# Tuning a nanobody against a Marinomonas SCP2 domain

A methionine on one of the target's helices sits in the middle of this site, surrounded by greasy side chains, with aspartates at the edges. The target is an SCP2 domain-containing protein from an unclassified Marinomonas, and the binder is a nanobody. Every structure and binding effect here comes from prediction, not experiment.

Target: MSNSKQVFDSMVERFDAEEADDMEAVFQFELDDADDYHIAINEGACTLAEGEHDDATVTLSMDLETLKDIMSGELDGMAAFMQGKIKADGDIMLATKLNQIFPQ

Starting nanobody: QVQLQESGGGLVQAGGSLRLSCAASGHTFNILAAGWFRQAPGKEREFVGAIGVSDGRLSYADSVKDRFTISRDNAKNTVYLEMNNLKPEDTAVYYCAALKDQYDSYGKPGFKVYWGQGTQVTVSS

Co-folded model of the target and the binder:
């Protein structure tokens, strides 16, 4: 079992359904050094799955350490973008909402 | 285009303080975050700290978070870096940076980081 699954499980456990109530999105996570996962969000519910989704709304690329630092609150998401630690493709404005949807 | 102008750099003794300013001009709409990076001779540019424009959320590098403070004056489109208890290892060119939401040449929305020209901070022992 890869270390990334535990991080994603923790993210899903903290999912804020009210912040995501009107959202329909698929967040694809592409990790340089770990297995990829995607999180599908529909009307206040989320589903985590390993691998690539056919219809990702936004794809976020980073290494596992960056993901851990963001989810632990050690690294701010916007600061990570400014440092080039995260790359985003697709509907990138959805990426600005990750801290609201998966709070720490 | 947005333009960033740093000021306030100079020579200071160890233990001293400086305040850097970064004024944004031109197309200042849709700035999402602003902050500071620094680059010492022979080293890569490193993150110092940032402030979110809408939420005021602060982020700092571990090496500076007890000594440096970032603030923003929304009315003047200016971000500040207050540096206290300065150490020789803080010697670097300090760059202002702004994260901006804008469309690329294909009409696709994207994030872009804009940089100032830098201001030298030298901390003598």
């Amino acid at each position: 079992m890869s270390n990334s699954k535990q991080v994603f499980d923790s993210m899903v456990e903290r999912f804020d359904a009210e912040e995501a109530d009107d959202m329909e999105a698929v967040f694809q996570f592409e990790l340089d050094d770990a297995d990829d996962y995607h999180i599908a969000i529909n009307e206040g519910a989320c589903t985590l799955a390993e691998g690539e989704h056919d219809d990702a709304t936004v794809t976020l690329s980073m290494d596992l350490e960056t993901l851990k630092d963001i989810m632990s609150g050690e690294l701010d998401g916007m600061a990570a973008f400014m440092q080039g630690k995260i790359k985003a493709d697709g509907d990138i404005m959805l990426a600005t909402k990750l801290n609201q949807i998966f709070p720490q | 285009q947005v333009q960033l102008q740093e000021s306030g750099g100079g020579l200071v003794q160890a233990g001293g303080s400086l305040r850097l300013s970064c004024a944004a001009s031109g197309h200042t709409f849709n700035i999402l975050a602003a902050g500071w990076f620094r680059q010492a001779p022979g080293k890569e540019r490193e993150f110092v700290g940032a402030i979110g424009v809408s939420d005021g959320r602060l982020s700092y590098a571990d090496s500076v978070k007890d000594r440096f403070t970032i603030s923003r004056d929304n009315a003047k489109n200016t971000v500040y870096l207050e540096m206290n208890n300065l150490k020789p290892e803080d010697t670097a060119v300090y760059y202002c940076a702004a994260l901006k939401d804008q469309y690329d040449s294909y009409g696709k929305p994207g994030f872009k980081v804009y940089w100032g020209q830098g201001t030298q901070v030298t901390v003598s022992s």

Numbering is sequential along each chain, not Kabat or IMGT. The nanobody's Leu32, Ala33, Phe37, Phe47, Leu99, Phe111 and Val113 cover a patch formed by target Met78, Ala79, Phe81, Met82, Gln83 and Ile92. Its Arg57 and Lys108 form salt bridges with target Asp76 and Asp89, respectively. Mutations always refer to the nanobody, and each round builds on the best design so far, the parent.

## Round 1: R57S

Binding-wise, the R57S variant is predicted to be impaired. Serine is too short and lacks the charge to replace the CDR2 arginine's salt bridge with target Asp76. The variant has no reliable placement, and the parent stays.

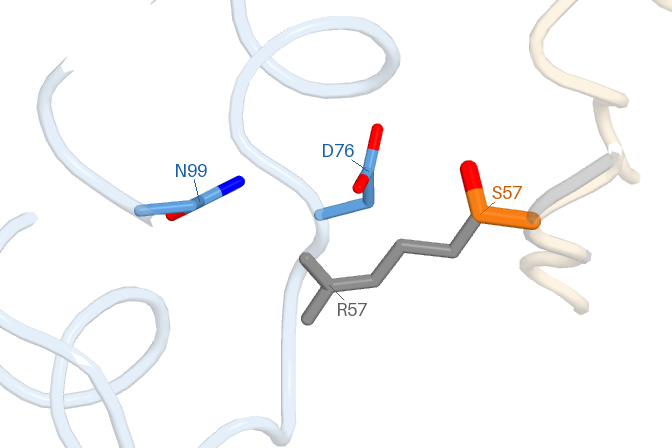
R57S overlaid on the parent's pose near Asp76 and Asn99, with the old side chain gray, the new one orange and target residues blue. In every panel, a dashed line is a polar contact in that particular model; the text counts only contacts that most of the models share.

## Round 2: A34P and F111Y

In silico, this variant's affinity declines relative to the parent. Ala34 grazes target Met82, while Phe111 lies against target Phe81 and Ile92. Proline could strain CDR1, or tyrosine's hydroxyl could disturb the greasy contact, but the pose is uncertain and either may be responsible.

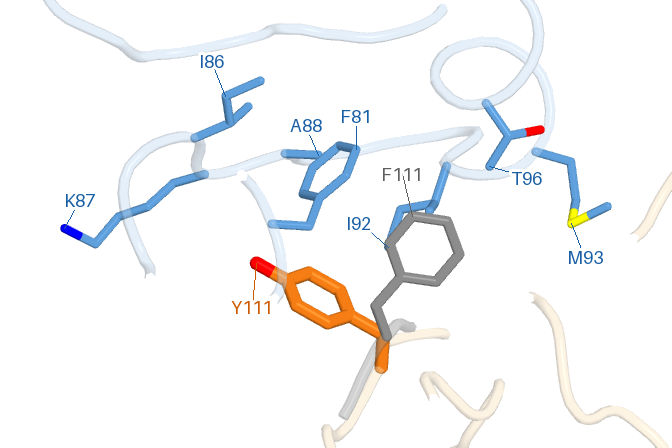
F111Y with target Phe81, Ile92 and their neighbors.

## Round 3: A97L

My guess, going by the prediction, is that A97L greatly weakens binding. Ala97, at the base of CDR3, only brushes target Met82. With leucine no convincing complex emerges, which suggests there is little spare room here.

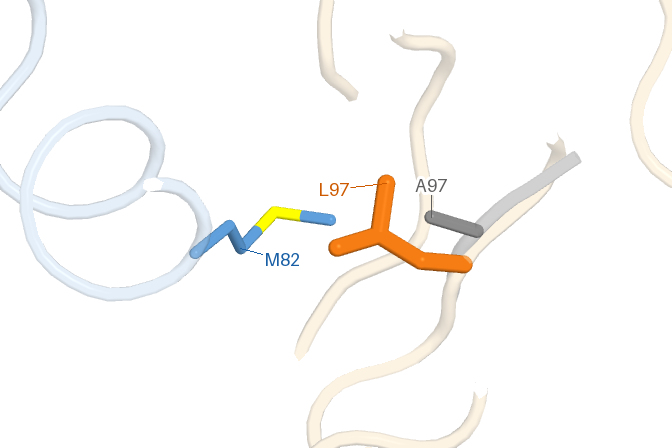
A97L beside target Met82.

## Round 4: R57A

The binder with R57A is predicted to underperform the parent badly. Alanine cannot pair with target Asp76, and the docking again becomes uncertain. Together with the serine result, this points to the salt bridge as an anchor.

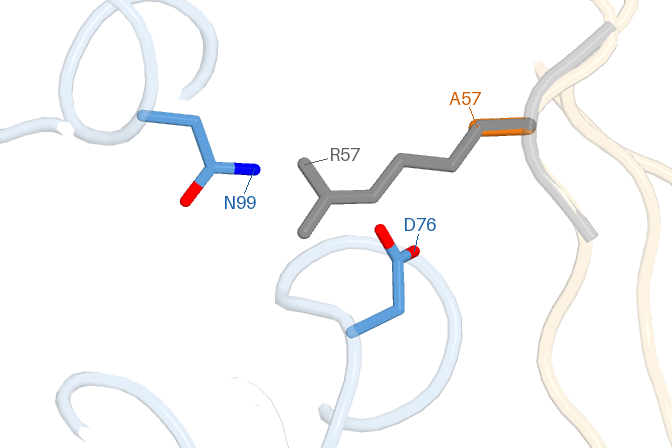
R57A overlaid on the parent's pose near target Asp76 and Asn99.

## Round 5: R57K and A98K

The model says this pair weakens the interface. Lysine keeps the charge facing target Asp76 but lacks arginine's forked hydrogen-bonding group. A98K puts a long, charged side chain where alanine skims target Met82. No trustworthy pose results, and I cannot separate the two effects.

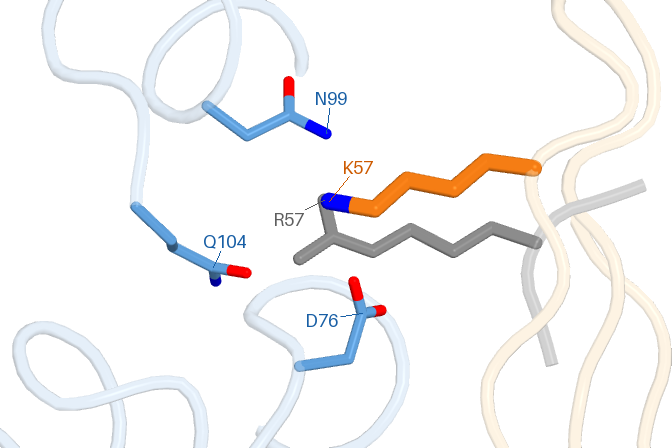
R57K with target Asp76, Asn99 and Gln104.

## Round 6: A50L

Predicted binding is essentially unchanged with A50L. The CDR2 alanine only grazes target Met82, whereas leucine settles against Met78 and Ala79. Meanwhile, nanobody Leu32 loses Met78 and Phe47 loses Gln83. It looks like an even trade, so the parent stays.

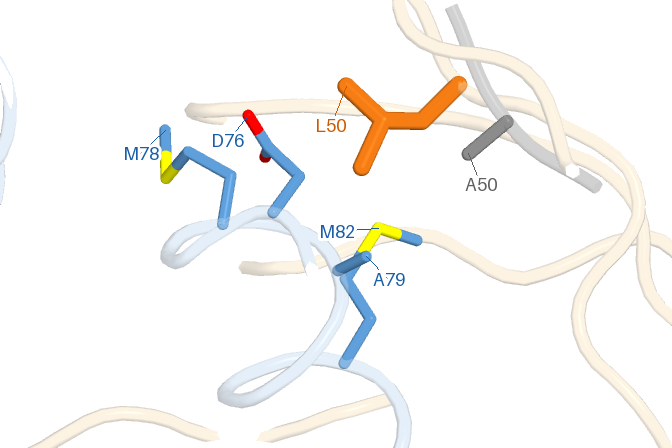
A50L among target Asp76, Met78, Ala79 and Met82.

## Round 7: L32I and L99P

Computed affinity falls far below the parent's. Leu32 touches target Met78, and CDR3's Leu99 spans Met78, Phe81 and Met82. The variant cannot be placed with confidence. Proline would shorten a central side chain and constrain the backbone, though L32I may contribute too.

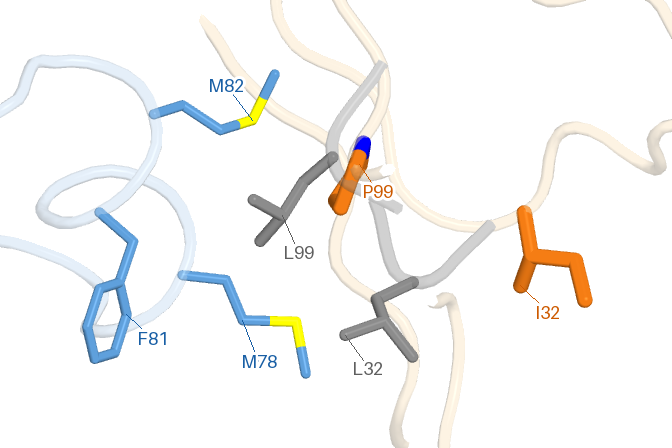
L99P and L32I overlaid on the parent's pose by target Met78, Phe81 and Met82.

## Round 8: F111L

Judging by the model, F111L strengthens binding. Leucine keeps phenylalanine's partners, target Phe81 and Ile92, so an aromatic ring appears dispensable here. The contacts do not explain the gain. This variant becomes the parent.

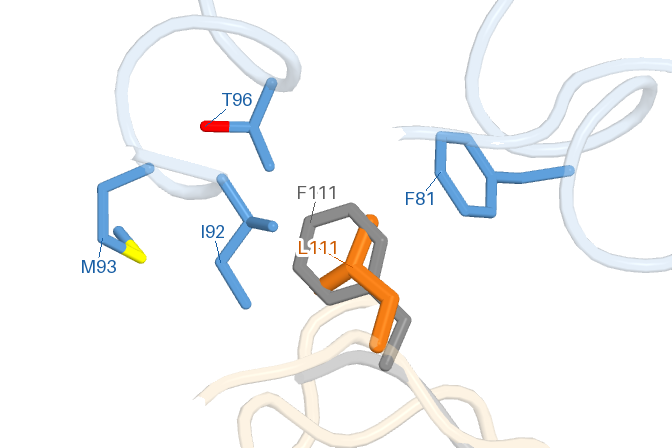
F111L facing target Phe81, Ile92, Met93 and Thr96.

## Round 9: P109R

The binder with P109R roughly matches the parent in predicted affinity. Proline lightly touches target Gly90 and Ile92, while arginine rests against Met93 and forms no salt bridge. This CDR3 position seems tolerant, but the mutation is not kept.

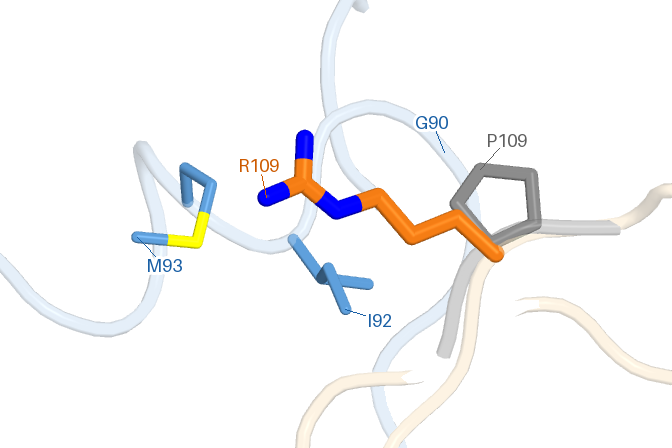
P109R near target Gly90, Ile92 and Met93.

## Round 10: G110I and L111F

The model says these mutations strengthen the interface, making this the new parent. Restored Phe111 meets target Phe81 and Ile92, as leucine did. Ile110, like glycine, only skims Ile92, and nanobody Asp55 now sits near the like-charged target Asp76.

This design differs from the start by G110I alone, so that mutation earns the gain over the start. The contacts do not show why; perhaps replacing glycine stiffens CDR3 in a useful shape.

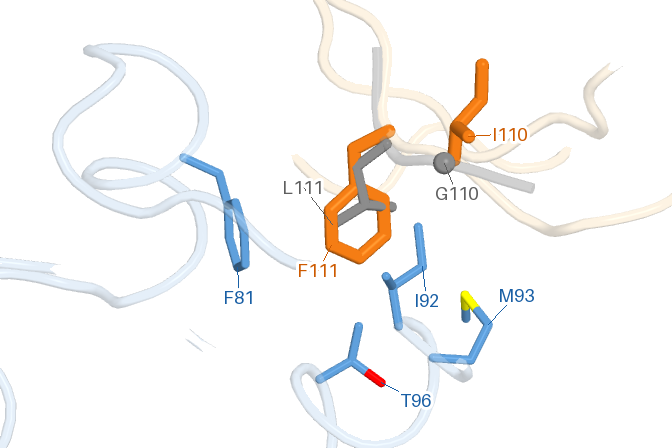
L111F and G110I with target Phe81, Ile92, Met93 and Thr96.

## Round 11: A33W and A97W

Binding is predicted to be severely impaired. Trp33 adds target Thr96 to alanine's Met78 contact, and Trp97 presses on Met78 and Met82, where alanine only brushed Met82. The nanobody shifts: its Arg57 hydrogen-bonds to the Thr96 backbone, Leu32 loses Met78 and Phe37 loses Gln83. The added bulk probably pushes it out of its better fit.

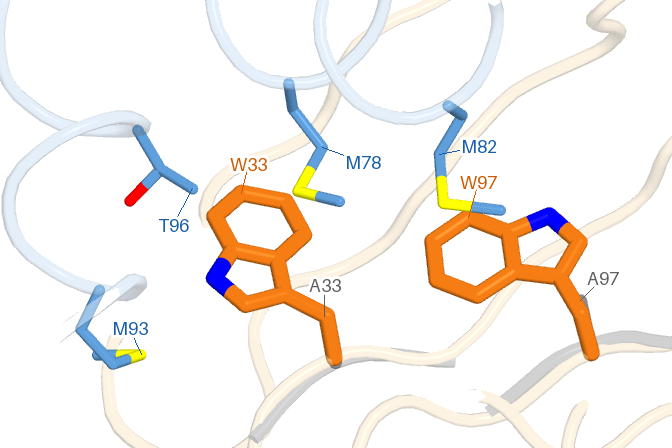
A33W and A97W by target Met78, Met82, Met93 and Thr96, with the parent overlaid on the new pose.

## Round 12: L32I

In silico, affinity drops relative to the parent. Isoleucine still touches target Met78, and the unfavorable approach of nanobody Asp55 to target Asp76 disappears, so the contacts do not explain the loss. Branching closer to the backbone may suit CDR1 less well.

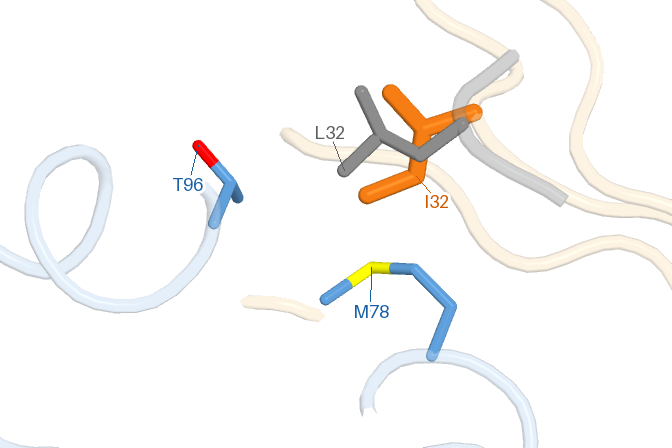
L32I beside target Met78 and Thr96.

## Round 13: S59R

My reading of the prediction is that S59R sharply weakens binding. This CDR2 serine sits lightly against target Glu74, Leu75, Asp76 and Ala79. Arginine looks attractive beside those acids, yet it yields no dependable pose. Crowding may outweigh any charge benefit.

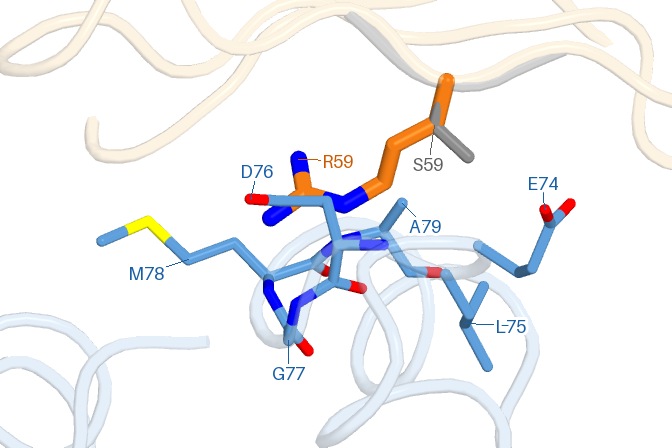
S59R overlaid on the parent's pose along target Glu74 to Ala79.

## Round 14: S59W and F111W

This binder is expected to fall far short of the parent. One tryptophan replaces the small serine near target Asp76, and the other enlarges the ring against target Phe81 and Ile92. The docking is unresolved. Crowding would fit the S59R result, but neither tryptophan is tested alone.

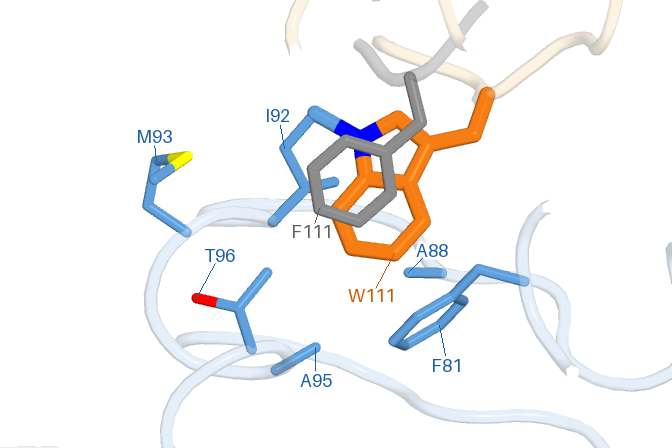
F111W with target Phe81, Ile92, Met93 and nearby residues.

## Round 15: F111Y

The model says F111Y weakens the interface. Tyrosine keeps target Phe81 and Ile92, adds Lys87 and Ala88, and hydrogen-bonds to the Ile86 backbone. However, the pose shifts, and nanobody Leu32 and Leu99 both lose target Met78. Satisfying the hydroxyl seems to cost more in central packing than it returns.

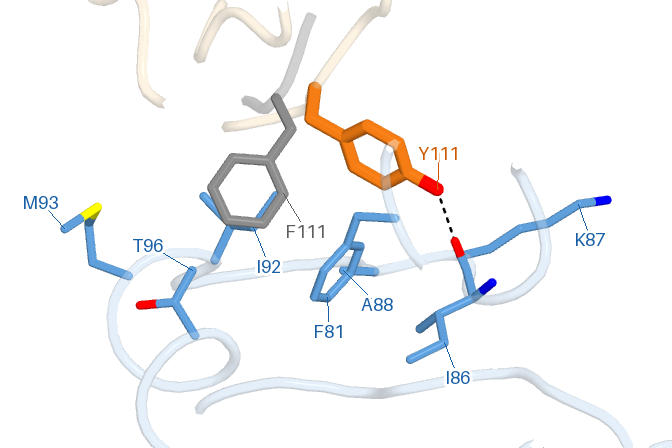
F111Y among target Phe81, Ile86, Lys87, Ala88 and Ile92.

## Round 16: K108S

Binding-wise, the K108S variant is computed to be weaker. The CDR3 lysine pairs with target Asp89, whereas serine finds no lasting partner. Losing that salt bridge is the likely cause.

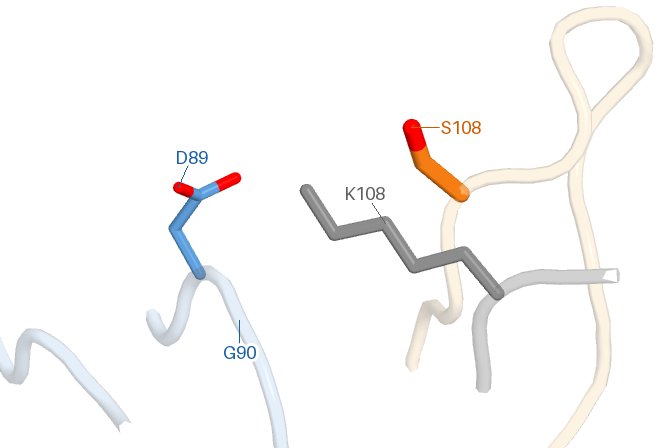
K108S near target Asp89 and Gly90.

## Round 17: D101Y

In silico, affinity improves over the parent, and D101Y is carried forward. The CDR3 aspartate lies against target Met93, a poor partner for a charge, while tyrosine covers both Met93 and Ile92. The ring plausibly extends the hydrophobic interface. Nanobody Asp55 also moves clear of target Asp76, but that happens in weaker variants too.

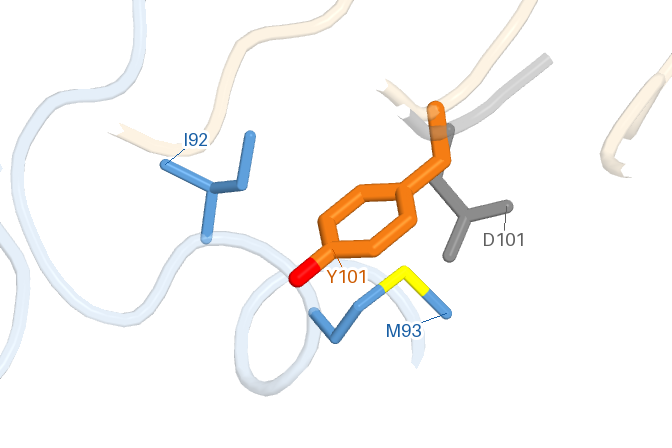
D101Y against target Ile92 and Met93.

## Round 18: L99V and F111L

Going by the model, this pair weakens binding. Valine retains Leu99's partners, target Met78, Phe81 and Met82, though with less bulk. Leu111 keeps Phe81 and Ile92 but loses the Met93 contact that Phe111 makes in this parent. F111L helps in round 8, so either valine is costly or leucine's benefit depends on its neighbors. The parent stays.

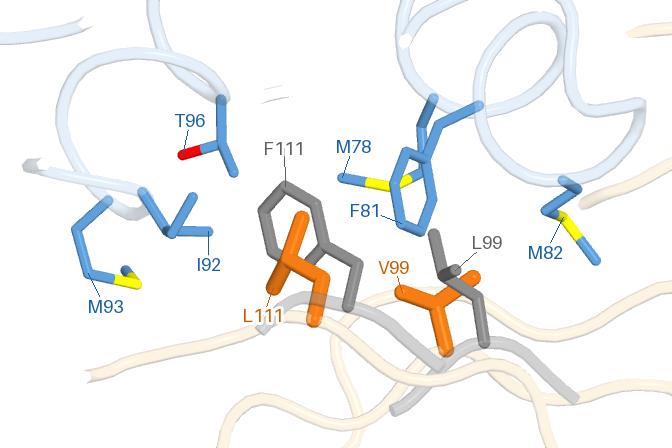
F111L and L99V with target Met78, Phe81, Met82, Ile92 and Met93.

## The resulting design

The best design is the round 17 variant, carrying D101Y and G110I. Its modelled interface is confident, and it is predicted to bind far better than the start.

Final nanobody: QVQLQESGGGLVQAGGSLRLSCAASGHTFNILAAGWFRQAPGKEREFVGAIGVSDGRLSYADSVKDRFTISRDNAKNTVYLEMNNLKPEDTAVYYCAALKYQYDSYGKPIFKVYWGQGTQVTVSS

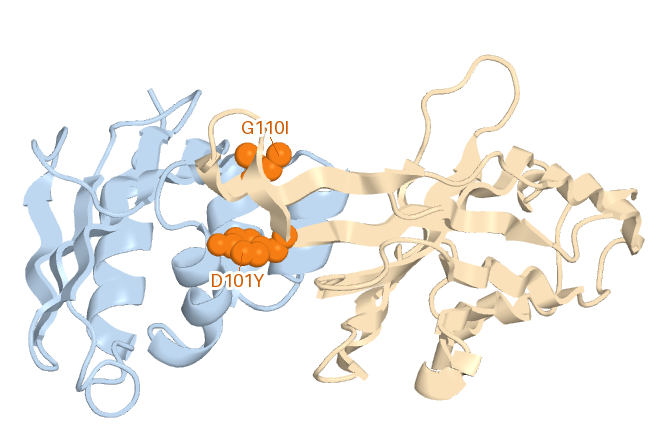
The final complex, with the target pale blue, the nanobody pale orange and side chains that differ from the start as orange spheres.

## What this target wants

The predictions favor hydrophobic coverage of target Met78, Phe81, Met82, Ile92 and Met93. On the nanobody, that means leucine at 32 and 99, tyrosine at 101 and phenylalanine at 111, where leucine also works in one background. Phe37, Phe47 and Val113 complete the surface around target Ala79, Met82 and Gln83, though they are never varied. Isoleucine is preferred over glycine at 110, possibly for loop shape.

At the edges, the predictions favor nanobody Arg57 opposite target Asp76 and Lys108 opposite Asp89. They argue against trimming either side chain, adding bulk at 59 or 97, or putting tyrosine at 111. Positions 50 and 109 each tolerate the one mutation tried. Be wary of new contacts that move the nanobody off its pose, since both variants that do so are predicted to bind worse.